# Fitting a helical minibinder to a GGDEF domain-containing protein

How does a small protein cover a surface that is partly oily and partly charged? That was the problem posed by this target, a GGDEF domain-containing protein. Its mostly helical site set alanine, leucine and methionine among arginine, glutamine and glutamate. Burying nonpolar groups is generally rewarding, but taking water away from their polar neighbors has a cost unless they find new partners.

The target sequence was: MPIREELEEEDRRVRQLRIAVHLALSVIGQTNMSLPQAQEMVAATRSMALRLFPGKELAFDLIYLPRFRRLLAERFDDSRPILSG

The starting binder, with 68 residues and three helices, was: MSFAEWAREPAPPEQLESFRRINAEFLRRLDRELEAGGWSEAERAEVVDDMRPEFERRIERAEEAAAQ

In silico complex, binder last:
């Protein structure tokens, strides 16, 4: 794959991840669901991110996971931290 | 609790139909969001196909655990 096409594919994957993350945040915030289901959606979103960017689990956990944690705490009154950020 | 510990918990068996419904709705909305953003049908399918197996795997694990 030419280098230009590789950079364009990476940019596409970044944009796709942003959309998936923002939608997951929206669905968890606006849809009646249980805490385990919200956790499942976070896990599925993280799994997608790791398929798009193998080996970048720490980056996802630092950048996006705190947003999910705040939302889950707000929606479900969960006092247990999911991950310290 | 680490994320890995979280991810290993199976979905509660009594909630599997709700999980299926909400997962399907999420994937439908993701497709619409990507379409509105200008992605082609092939590009949208690629993203959806990345997530669908993860949703299905977790439901299958929960069904297997409930059957034991």
């Amino acid at each position: 794959m030419p280098i230009r096409e590789e950079l364009e594919e990476e940019d596409r994957r970044v944009r796709q991840l942003r959309i998936a993350v923002h939608l997951a945040l929206s669905v968890i915030g606006q849809t009646n669901m249980s805490l385990p289901q919200a956790q499942e959606m976070v896990a599925a979103t993280r799994s997608m991110a790791l398929r798009l960017f193998p080996g970048k689990e720490l980056a996802f956990d630092l950048i996006y996971l705190p947003r999910f944690r705040r939302l889950l705490a707000e929606r479900f009154d969960d006092s247990r931290p999911i991950l310290s950020g | 609790m680490s994320f890995a510990e979280w991810a290993r918990e199976p979905a509660p068996p009594e909630q599997l139909e709700s999980f299926r419904r909400i997962n399907a709705e999420f994937l439908r909305r993701l497709d619409r969001e990507l379409e509105a953003g200008g992605w082609s049908e092939a590009e949208r399918a690629e993203v959806v196909d990345d997530m669908r197996p993860e949703f299905e795997r977790r439901i299958e694990r929960a069904e297997e655990a409930a059957a034991q």

Every structure and outcome here came from a computer prediction, and none was measured at the bench. Each candidate was made from the best design so far, the incumbent, and judged against it. All mutations were in the binder.

## Helix 2 and the near end of helix 3

The first candidate, I22Y, was computed to be strongly unfavorable. In the incumbent, this helix 2 isoleucine rested against the target's M33 and Q37. With tyrosine there, the binder could not be placed reliably, so there were no new contacts to trust. A long aromatic side chain may have been too much for a space that suited a compact, branched one.

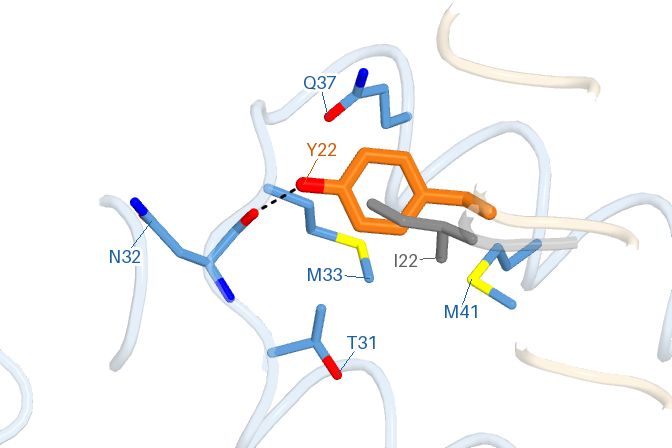
I22Y is shown with the old side chain in gray, the new one in orange, and target residues including M33 and Q37 in blue. Throughout, dashed lines are the polar contacts of just the one model drawn; the text follows the consensus of the predictions, so the two can differ.

E46F, on helix 3, came out as neutral. The glutamate had formed a salt bridge with target R12, whereas the phenylalanine lay against target R51 and L52. Elsewhere, binder N23 replaced binder S18 in hydrogen bonding to target Q37. The new packing seemingly made up for the lost charge pair and no more, so the starting design stayed.

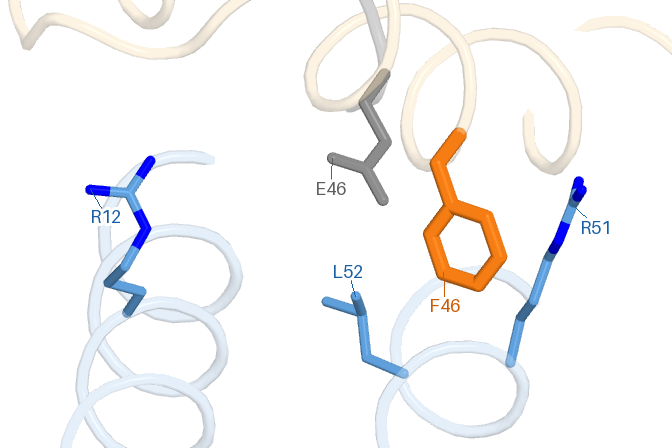
E46F is shown with target R12, R51 and L52.

Back on helix 2, E33I was computed to be unfavorable by a wide margin. The glutamate had only grazed the target's I19 and L23, and the mutant gave no trustworthy complex. Isoleucine might look a natural partner for those nonpolar residues, and such faint original contacts did not explain the loss.

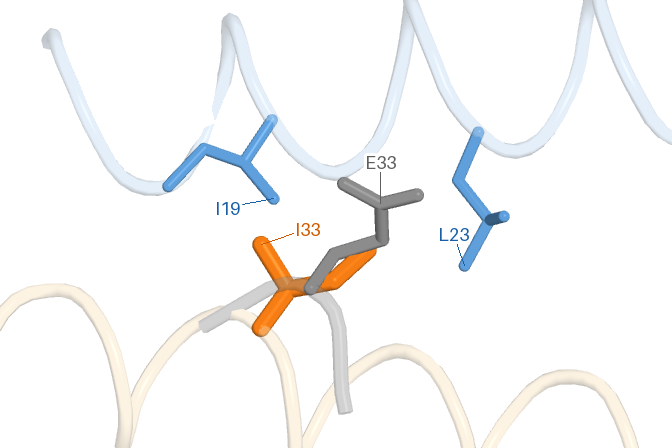
E33I appears beside target I19 and L23.

S18Y also registered as heavily unfavorable. This helix 2 serine had been hydrogen bonded to target Q37, partly through the backbone, and the tyrosine version found no dependable docking arrangement. Both side chains carry a hydroxyl, but tyrosine holds it much farther out, on a ring that may have crowded this close approach.

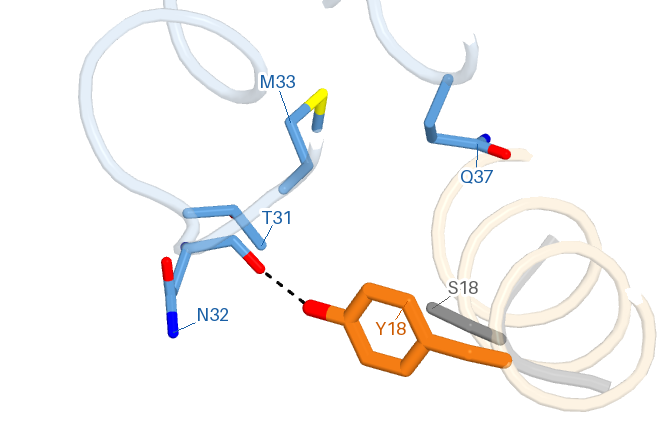
S18Y is drawn with target T31, N32, M33 and Q37.

For E43W, the computation was again strongly unfavorable. The helix 3 glutamate had sat at the fringe of target R12 and Q16, and with tryptophan the binder's placement became uncertain. Added bulk or the loss of a negative charge near arginine could have mattered, though the contacts gave little evidence for either.

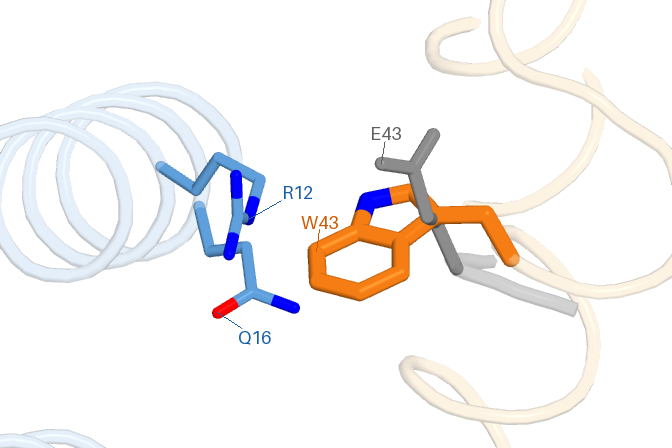
Target R12 and Q16 accompany this view of E43W.

## The central patch and the connecting loop

D50E was computed to make little difference. On helix 3, the aspartate had formed a salt bridge with target R51. Glutamate, one carbon longer, kept that bridge, hydrogen bonded to target S47 and leaned on S47, M48 and R51. Meanwhile, binder S18 lost its hydrogen bonds to target Q37, which may have offset the local gains. The incumbent was kept.

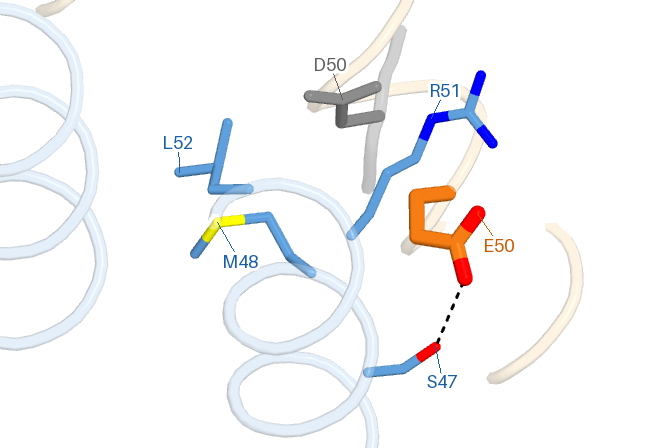
D50E is shown among target S47, M48, R51 and L52.

The double mutation F26L/F55L was computed to be markedly unfavorable. Binder F26, on helix 2, had covered a nonpolar patch made of target L23, A24, V27 and M41, while F55, on helix 3, had sat against target A44. The leucine version could not be positioned with confidence. Leucine preserves oiliness but lacks the ring's volume and flat face, so it may have left gaps. Neither mutation could be blamed separately.

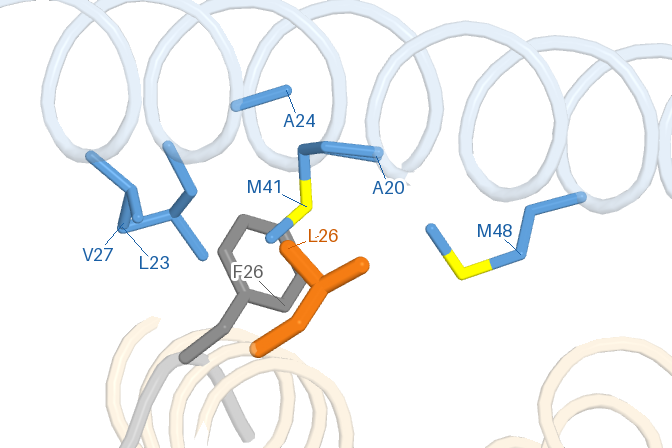
F26L is drawn with target residues including L23, A24, V27 and M41.

F26V/E54I likewise drew a strongly unfavorable prediction, with no reliable complex. Valine offered even less side chain to the patch that F26 had covered. On helix 3, isoleucine replaced a glutamate that had lain along target A44 and S47. Both new residues branch close to the backbone, which helices tend to dislike, so poorer packing and less stable helices were both plausible causes.

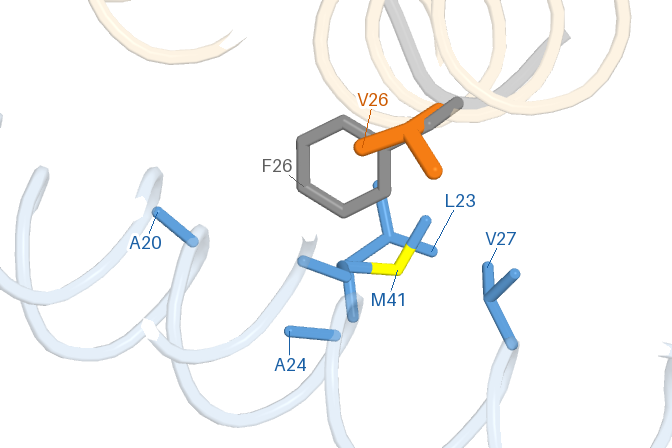
F26V, laid onto the earlier design's pose, appears with target A20, L23, A24, V27 and M41.

W39D was computed to be very unfavorable. From the loop between helices 2 and 3, the tryptophan had spread across target R15, Q16 and I19. With aspartate, the binder had no convincing placement. An acid might seem well suited to an arginine's neighborhood, but this short side chain probably could not replace the broad surface of the ring.

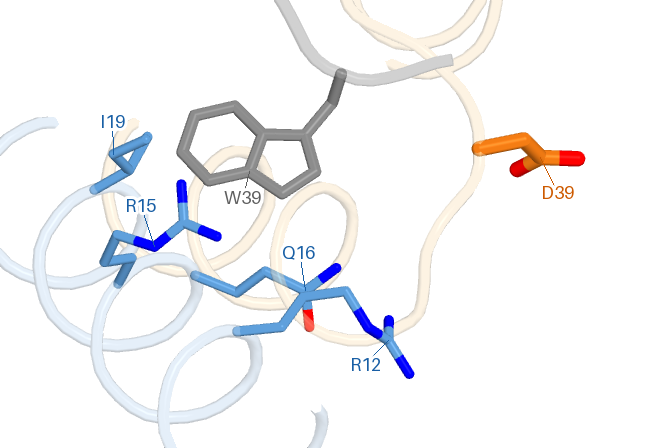
W39D, superimposed on the earlier design's pose, appears with target R12, R15, Q16 and I19.

## The middle of helix 3

D50M was computed to be strongly favorable, and it became the incumbent. The aspartate's salt bridge with target R51 gave way to methionine packing against target M48, R51 and L52. The gain came even though binder S18 lost its backbone hydrogen bond to target Q37 and binder L30 lost touch with target L23. Arginine has a hydrocarbon stem beneath its charged tip, and together with methionine and leucine it can present a largely oily surface. Glutamate had reached part of that surface without a net benefit, suggesting that nonpolar character mattered as well as length.

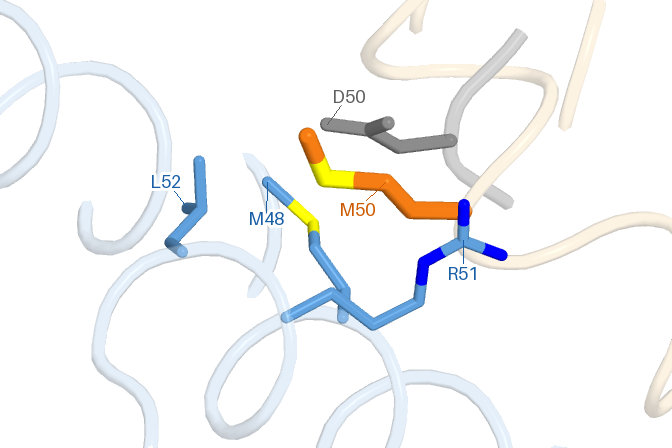
D50M is shown with target M48, R51 and L52.

On that new background, F55Y came out as sharply unfavorable. The phenylalanine had touched target E40 and A44, while the tyrosine touched M41 and A44. Binder L30 regained target L23, and binder L34 lost target Q16. The only chemical addition was a hydroxyl, which gained no hydrogen bond to the target. Burying it without a partner may have been costly, although the modest contact changes did not account for so large a drop.

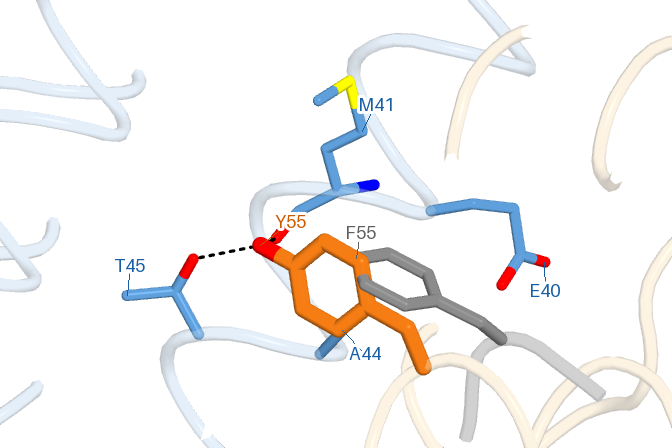
F55Y is drawn beside target E40, M41, A44 and T45.

F19L/M50S was computed to be heavily unfavorable. On helix 2, leucine kept the phenylalanine's contacts with target Q37 and E40 but no longer reached P36. Serine at position 50 touched only target R51, giving up M48 and L52. Target E40 also lost a hydrogen bond from binder N23 and packing from binder F55. The result was consistent with the value of M50, though the share due to each mutation remained unknown.

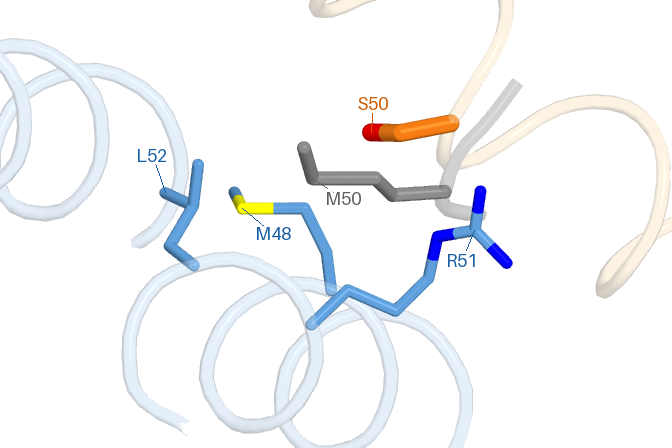
M50S is shown with target M48, R51 and L52.

## The edges of the interface

W39F/A62I was computed to be favorable, and both mutations joined M50 in the incumbent. Phenylalanine lay against the same target residues that tryptophan had in the preceding incumbent: R12, R15, Q16 and I19. Neither alanine nor isoleucine at position 62, late in helix 3, touched the target consistently.

Elsewhere, binder E46 took over the salt bridge to target R12 from binder E43, which now simply rested against it. Binder L30 recovered target L23, while binder N23 lost its hydrogen bond to target E40 and binder V47 parted from target M48. A smaller ring may have let the loop settle differently, but the contacts did not reveal which mutation supplied the gain.

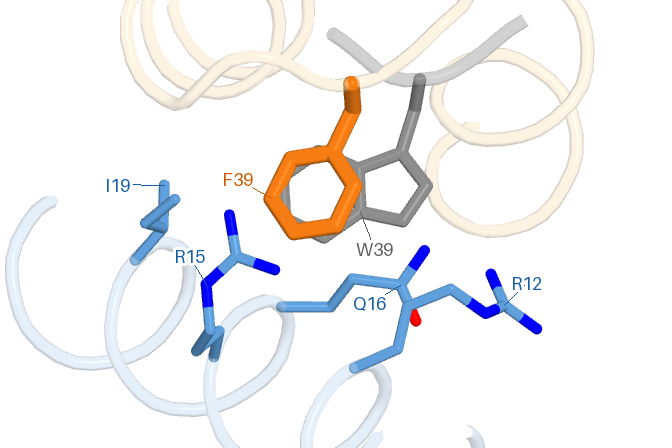
W39F appears with target R12, R15, Q16 and I19.

For Q15M/E46D, the computed effect was neutral, and neither mutation was kept. On helix 2, Q15 had hydrogen bonded to target S34, and on helix 3, E46 had paired with target R12. Neither replacement held a lasting target contact, and binder P12 also slipped off target P36. Binder E43 resumed its salt bridge with R12, however, so a neighboring acid may have cushioned the loss.

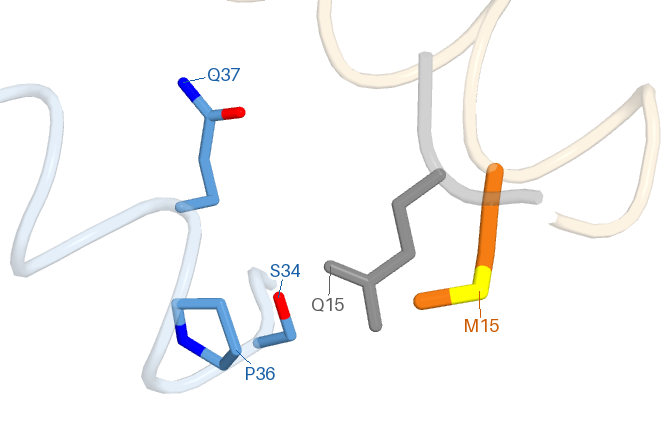
Q15M is drawn with target S34, P36 and Q37.

P53E was computed to be favorable and was carried forward. The proline had no regular partner on the target, whereas the glutamate formed a salt bridge with target R51. Proline also lacks the backbone hydrogen that a helix needs, so replacing it within helix 3 may have helped independently of the charge. Farther away, binder W6 gained packing against target L65, and binder A11 gained packing and a backbone hydrogen bond with target E40, while binder R58 stopped packing against E40. Target R51 now had both an oily neighbor in M50 and a charged partner in E53.

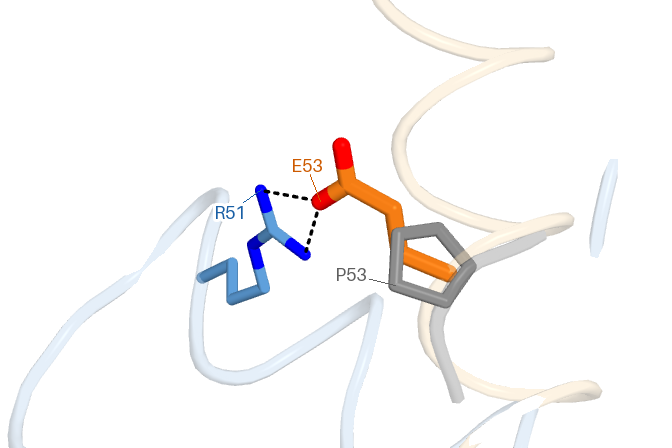
P53E is shown with target R51.

R61V left the prediction essentially unchanged and was not retained. The arginine, late in helix 3, had only brushed target E40, and the valine made no persistent contact. Binder R58 regained its packing against E40 without evident benefit. Position 61 appeared to contribute little with either side chain.

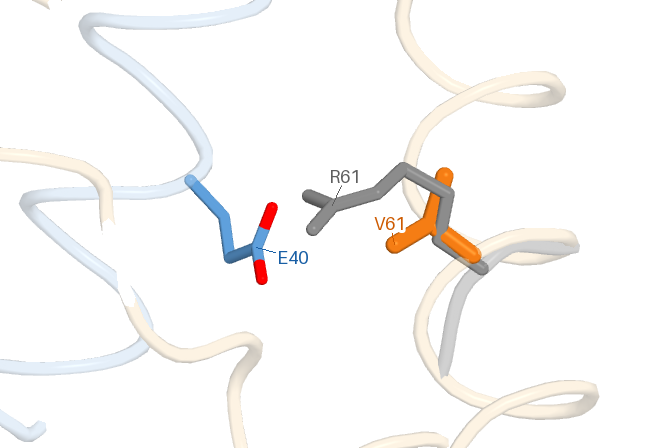
R61V is shown with target E40.

## The whole interface

The best design overall was D50M/W39F/A62I/P53E. It was computed to be far more favorable than the start, and its interface was predicted with confidence.

Its sequence was: MSFAEWAREPAPPEQLESFRRINAEFLRRLDRELEAGGFSEAERAEVVDMMREEFERRIERIEEAAAQ

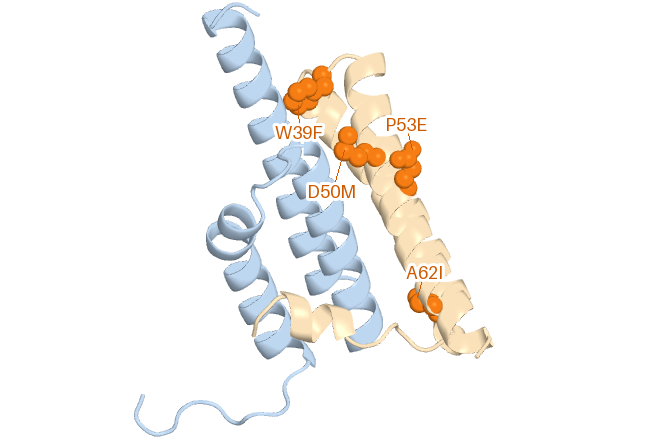
The final complex is shown with the target in pale blue, the binder in pale orange, and the side chains of W39F, D50M, P53E and A62I as orange spheres.

The predictions favored a binder with well-fitted nonpolar side chains across the middle of the site. The clearest evidence was at binder position 50, where flexible methionine against target M48, R51 and L52 was preferred to either acid. The final model also placed branched I22 against target T31 and M33, F26 over the patch around target L23 and V27, and F55 against target M41 and A44, though F26 was only ever changed alongside another residue. Position 39 appeared to need a ring across target R15, Q16 and I19, and phenylalanine was enough. Binder F3, W6 and M51 added packing but were never varied.

Around that core, the predictions favored a small hydrogen-bonding serine at position 18, facing target Q37, and glutamate over proline at position 53, facing target R51. Positions 15, 46 and 61 seemed more tolerant. The changes to avoid, by these predictions, were large rings at 18, 22 or 43, a ring hydroxyl at 55, aspartate at 39, isoleucine at 33, and the paired mutations that shrank 19, 26, 50 or 55. Extra oily surface alone was not reliably rewarded: it was expected to strengthen binding where its size and shape suited the target beneath it.